Mutating a minibinder against a DUF2314 protein

The target was a DUF2314 domain-containing protein from Variovorax paradoxus. Its site included a strand running from T47 to R52, the neighbouring strand residues K37, V39 and R41, a helix and loop spanning L11 to Y20, and a loop from Q72 to S75.

Target sequence: MHFELDDGEALHEEAPETFYIPPREQRANLQPGQLAKLVFRIEHDETVDVERMWVIVEEVTATGYVGSLNSQPVSTDELQIGALVPFGPEHIIQIYDDE

Starting binder, 80 residues: QRLNLPDLNSKDLTVEEKAKAIAAELKRAGFKAKLKVIPERGKKVYIIEIFLDDKELAKEILNAIIPYLDDDMIIRVIRR

A model of the two together, with the target as the first chain:
């Protein structure tokens, strides 16, 4: 099993009137403990599944973030909550905004 | 085989209605597709299955559909 993250900025550019993402200022300034939603492209031997899942920011790095998976995938058991996920501002499609 | 997905994100559609619309457009465009519904953690998850061996075309189809996904929807490309 392999996974990649889709580029949310590219998805927005492809469908600017239908697919919105947070402003770059917000996506580039996350702090540990915040949640970001990413688009996972999960490859198996015979299938490719695309799933939207949350990660918790664990570390801010020079080029982006390392997060931990906070949604349990439907597509696979091989990727579990807590798995480390490197990502950048371009991968973020949503920031958890609330409480 | 060009997908024509109307502005599904701006309409007042349920997840089920959107999933059905995407599956229907795939079928209209000539792709073998079906909509599968499974229970997951007390809710319904909608899986749009596309049966397609062509890796390059599969990438194009995925990229066209991903902007319309909701949290309870999954796209699955099955080779065969």
């Amino acid at each position: 099993m392999h996974f990649e993250l889709d580029d949310g900025e590219a998805l927005h550019e492809e469908a600017p009137e239908t697919f919105y993402i947070p402003p770059r200022e917000q996506r580039a300034n996350l702090q540990p403990g915040q949640l970001a939603k990413l688009v996972f492209r999960i490859e198996h031997d015979e299938t490719v599944d695309v799933e939207r899942m949350w990660v918790i920011v664990e570390e801010v790095t020079a080029t982006g973030y390392v997060g931990s998976l906070n949604s349990q995938p439907v597509s696979t058991d091989e990727l579990q909550i807590g798995a480390l996920v490197p990502f950048g501002p371009e991968h973020i499609i949503q920031i958890y905004d609330d409480e | 085989q060009r997908l024509n997905l109307p502005d599904l994100n701006s309409k007042d559609l349920t997840v089920e209605e959107k999933a059905k619309a995407i599956a229907a457009e795939l079928k209209r465009a000539g792709f073998k597709a079906k909509l599968k519904v499974i229970p997951e953690r007390g809710k319904k998850v909608y899986i749009i299955e596309i049966f397609l061996d062509d890796k390059e075309l599969a990438k194009e189809i995925l990229n066209a559909i991903i902007p319309y996904l909701d949290d309870d929807m999954i796209i699955r490309v099955i080779r065969r």

All structures and outcomes here came from computational prediction rather than measurement, and real binding may differ. Each step mutated the parent, meaning the best design up to that point.

Step 1 changed R to Y at position 41 and L to F at position 62, and predicted binding was reduced. The binder's loop residue Y41 still lay against target Q72 but lost arginine's hydrogen bond to that backbone. In helix 2, F62 packed more fully against target R41, V48 and V50, while binder N63 lost its hydrogen bond to target R41. The extra packing may not have repaid the lost bonds. The parent was kept.

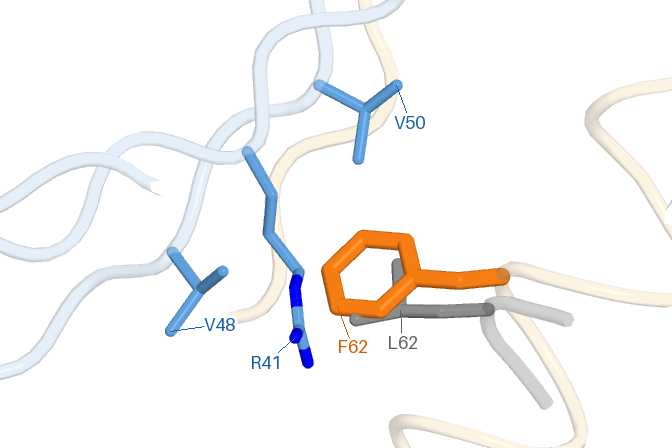
L to F at position 62 beside target R41, V48 and V50, with the old side chain gray, the new one orange and target residues blue. These views use one predicted model apiece and draw its polar contacts as dashes; the text follows the consensus of the predictions, so the two can differ.

Step 2 combined E to K at position 40 with L to F at position 69. The pair was predicted to diminish binding and was dropped. K40, in strand 1, added a hydrogen bond to the target's Q72 backbone, and the loop residue F69 kept leucine's contacts with target V50 and R52. These contacts did not explain the decline.

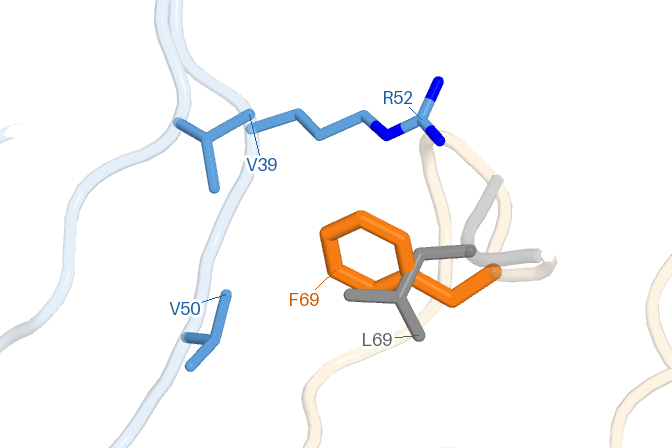
L to F at position 69, with target V39, V50 and R52.

In step 3, I to G at position 66, Y to I at position 68 and D to L at position 70 greatly reduced predicted binding. G66 made a backbone hydrogen bond to target R52 but had no side chain to cover L11 and V50, and I68 gave up tyrosine's contact with target T18. L70 made no lasting contact. Stripping this much packing from helix 2 probably hurt, and the parent stayed.

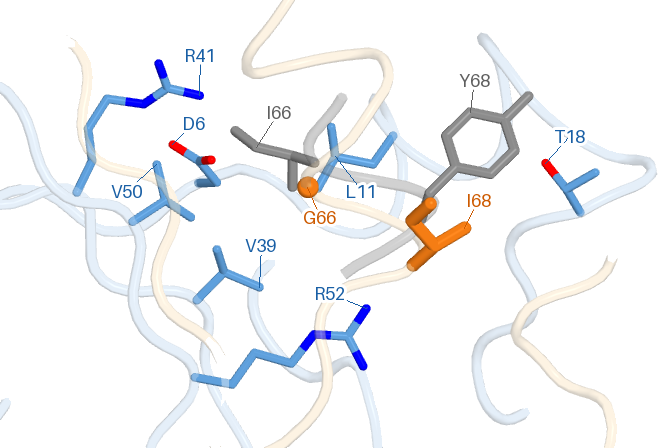
I to G at position 66 and Y to I at position 68, with target L11, T18, V50 and R52.

Step 4 introduced L to K at position 62 and R to Q at position 79. Predicted binding fell sharply, so neither was retained. K62 put a positive charge near target R41, which lost its hydrogen bond from binder N63. Q79 preserved the backbone bond to target E46, leaving repulsion at 62 as the more visible suspect.

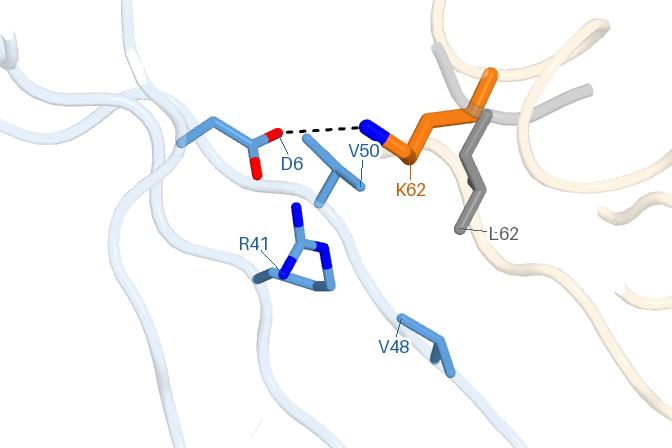
L to K at position 62, with target R41, V48 and V50.

Step 5 changed I to L at position 61 and D to Q at position 70. Predicted binding was improved, and this became the parent. Neither position 61 residue touched the target consistently, and Q70 only grazed target R52, as aspartate had. The neighbouring binder L62 now packed against target V50, so the benefit may have been an indirect adjustment of helix 2.

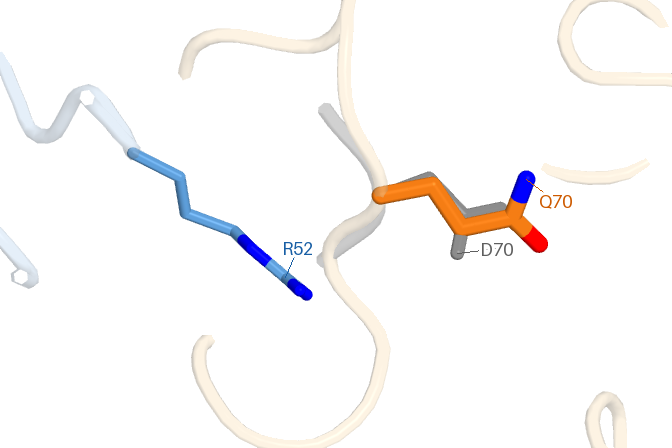
D to Q at position 70, with target R52.

Step 6 brought E to G at position 40, Q to D at position 70 and I to H at position 75, which were predicted to diminish binding greatly. G40 lost the contact with target V74, although binder R41 picked it up and formed a salt bridge with target E51. H75 kept strand 3's backbone bond to target V50. With D70 also undoing part of step 5, no single cause stood out. All three were discarded.

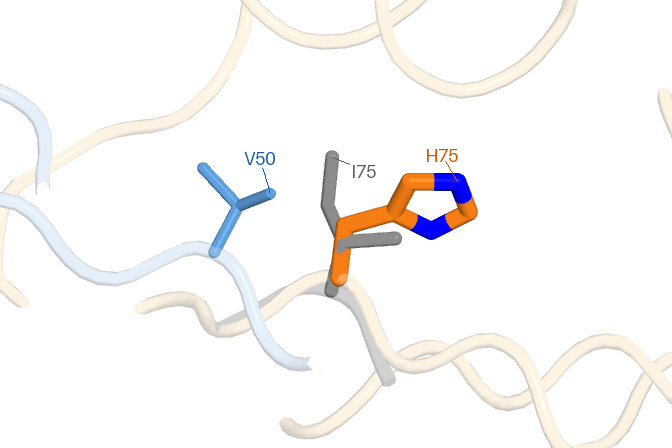
I to H at position 75, with target V50.

Step 7 paired I to V at position 66 with L to M at position 69. This was predicted to boost binding, and both were carried forward. The smaller V66 kept target L11 but let go of V50. M69 packed against target V50 and R52, where the parent's leucine had offered only the backbone bond to R52. Flexible methionine may have fitted this surface better, though its effect was not isolated.

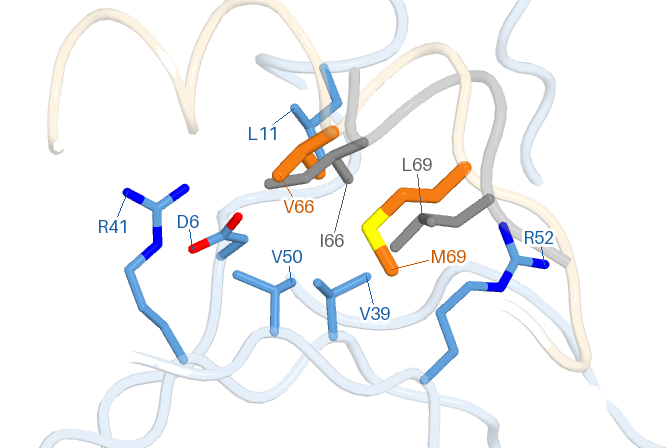
I to V at position 66 and L to M at position 69, with target L11, V50 and R52.

In step 8, N to E at position 9 and P to E at position 67 reduced predicted binding. The loop residue E9 lost asparagine's hydrogen bond to target T18. Proline had nestled against target L11, A15 and F19, whereas E67 reached only F19, and binder Y68 slipped off T18. A charged side chain seemed a poor match for that nonpolar patch. The parent was unchanged.

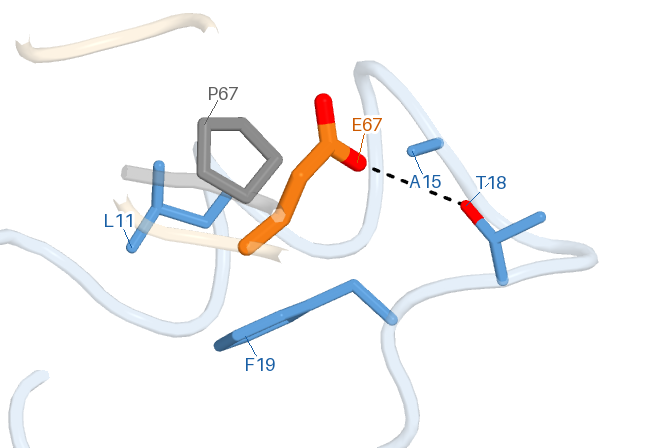
P to E at position 67, with target L11, A15, T18 and F19.

Step 9 changed L to S at position 8, S to D at position 10 and E to R at position 40. Predicted binding improved, making this the new parent. Leucine had made no stable contact, but S8 hydrogen-bonded to both the side chain and backbone of target T18. Binder D7 also bonded to T18, and N9 met target Y20, while D10 stayed clear. R40 kept the V74 contact and added hydrogen bonds to the target's Q72 and P73 backbones, whose carbonyls suit arginine's donors. Either region could have supplied the gain.

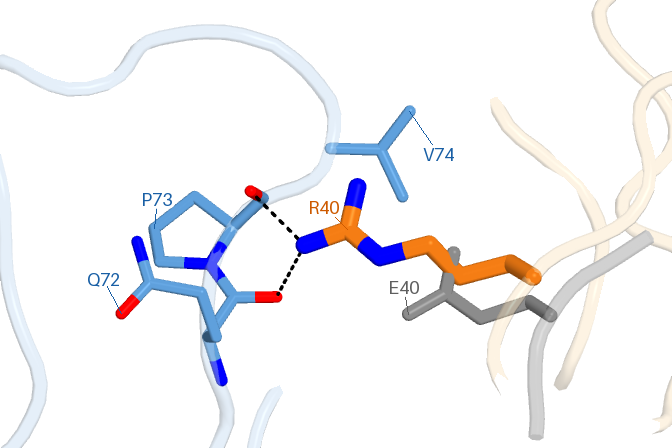
E to R at position 40, with target Q72, P73 and V74.

With Q to M at position 70 and D to L at position 71, step 10 greatly reduced predicted binding and was set aside. The loop residue D71 had formed salt bridges with target K37 and R52, which leucine could not replace. Position 70 had little contact to lose, so the missing charge was the likelier cause.

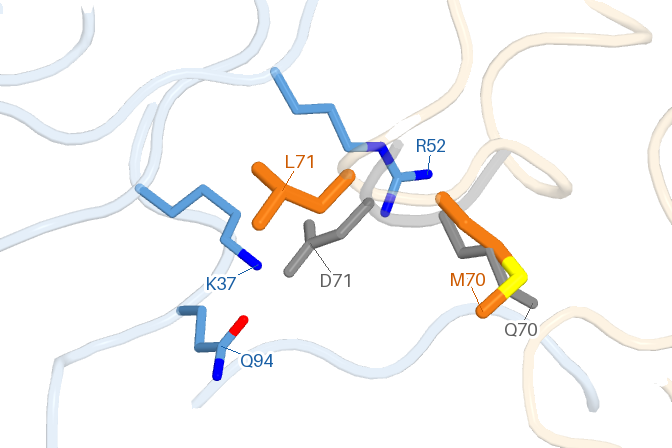
D to L at position 71 and Q to M at position 70, with target K37 and R52.

Step 11 made L to E at position 62 and V to S at position 66. Predicted binding dropped steeply, and the parent stood. E62 gained a salt bridge with target R41 but abandoned V48 and V50. S66 kept L11 and added a backbone bond to R52, yet lost the V50 contact that valine made in this parent. Binder D7 and S8 also lost bonds to T18. Together with step 4, this suggested that neither charge could replace nonpolar packing at 62.

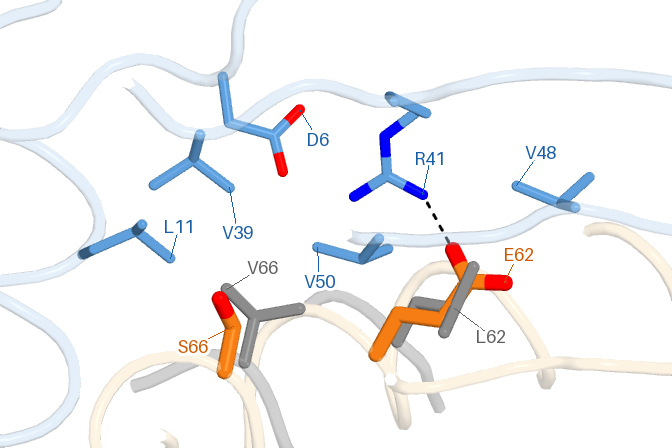
L to E at position 62 and V to S at position 66, with target L11, R41, V48 and V50.

Step 12, V to N at position 66 with R to Y at position 79, was predicted to diminish binding. N66 hydrogen-bonded to target D6 and R52 but left V50, and Y79 added packing along target E46, T47 and V48. Those gains may have been outweighed by the polar group at 66 and weaker ties from binder S8 and N9 to the target's T18 loop. Neither mutation was kept.

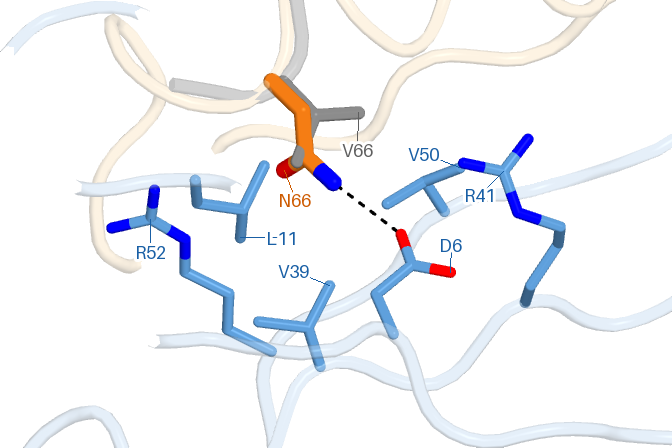
V to N at position 66, with target D6, L11, V50 and R52.

Step 13 changed P to H at position 67 and I to A at position 74, and predicted binding was greatly reduced. H67 retained most of proline's packing and added hydrogen bonds to target L11 and E14. In strand 3, the short A74 still touched target E51 but no longer reached V74, and the binder's bonds to T18 thinned. Lost bulk at 74 or altered helix geometry could have been responsible. The parent remained.

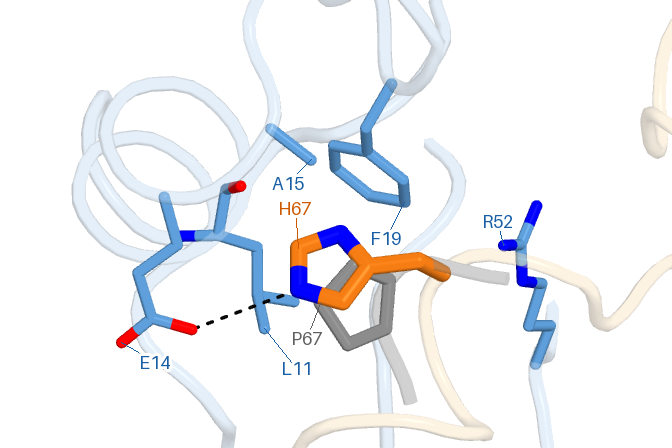
P to H at position 67, with target L11, E14, A15 and F19.

Step 14 introduced R to M at position 76 and R to L at position 79. The predicted loss of binding was large, and both were dropped. M76 still lay against target D49 but could not form arginine's salt bridge, a plausible cost. L79 kept its backbone bond to target E46, while binder D7 and S8 lost bonds to T18.

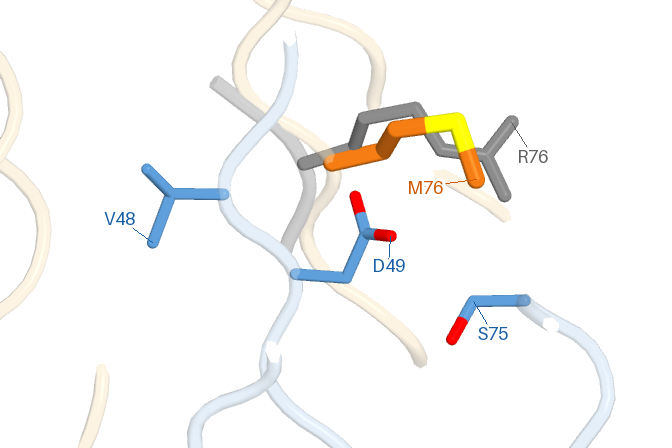
R to M at position 76, with target V48, D49 and S75.

In step 15, N to E at position 63 and Q to F at position 70 lowered predicted binding, leaving the parent in place. E63 lost the hydrogen bond to target R41 and sat near the negative E14, probably an unfavorable trade. F70 only brushed target R52, and bonds to T18 were again lost.

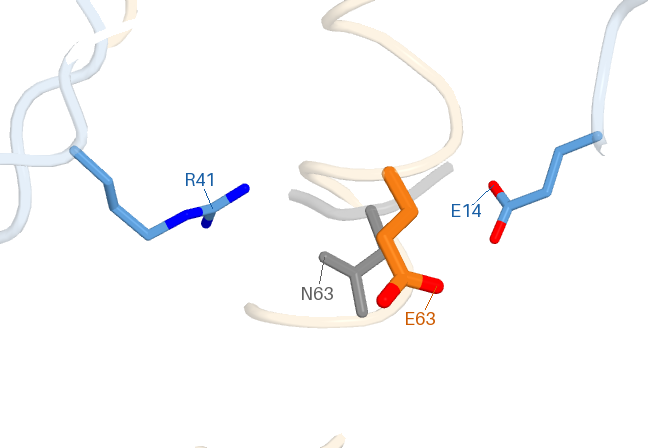
N to E at position 63, with target E14 and R41.

Step 16 combined R to L at position 40 with Y to Q at position 68. Predicted binding was reduced, and neither was adopted. L40 could not donate arginine's hydrogen bonds and scarcely reached target V74. Q68 exchanged tyrosine's packing on target A15 and T18 for a bond to T18, while binder D7 and S8 lost bonds there. Both mutations may have contributed.

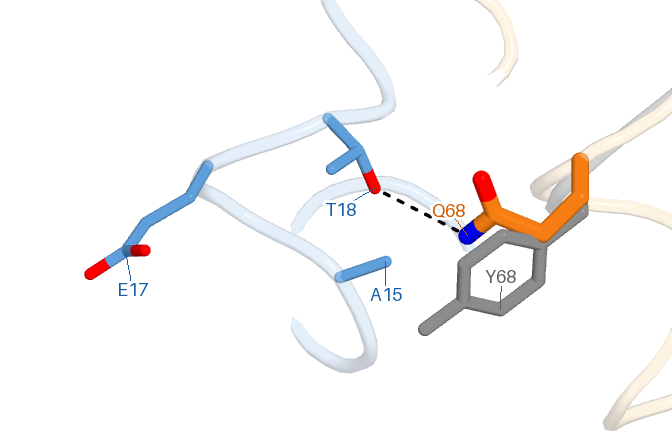
Y to Q at position 68, with target A15, E17 and T18.

The best design came from step 9 and carried S8, D10, R40, L61, V66, M69 and Q70. Its predicted binding was far better than at the start, and its interface was modelled with confidence.

Final binder: QRLNLPDSNDKDLTVEEKAKAIAAELKRAGFKAKLKVIPRRGKKVYIIEIFLDDKELAKELLNAIVPYMQDDMIIRVIRR

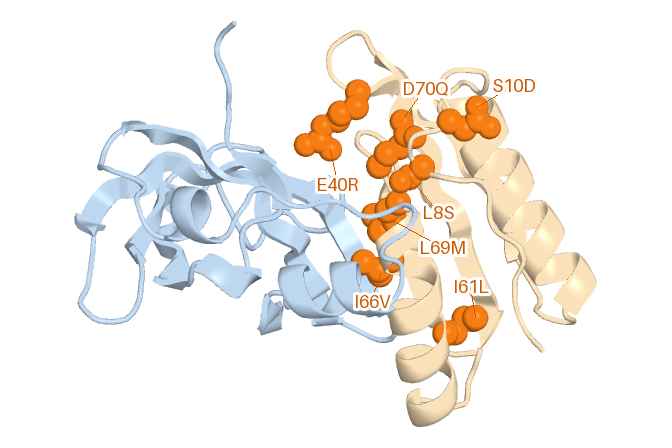
The final complex, with the target pale blue, the binder pale orange and side chains that differ from the start as orange spheres.

The predictions favored a binder that paired through the backbone of positions 75, 77 and 79 with target V50, V48 and E46. Beside that strand, they favored nonpolar side chains of moderate size: L62, V66 and M69 around target V50, P67 against L11, A15 and F19, and I74 reaching V74, with the aromatic Y68 over A15 and T18. The preferred polar partners were binder D71 for target K37 and R52, R76 for D49, N63 for R41, R40 for the Q72 and P73 backbones, and D7, S8 and N9 for T18. Designs fared worse with a charge at 62, glycine or a polar residue at 66, glutamate near target E14, or either the D71 or R76 salt bridges removed. Because mutations always came in groups, these preferences remained inferences, but a new hydrogen bond repeatedly failed to rescue a design that had given up nonpolar packing.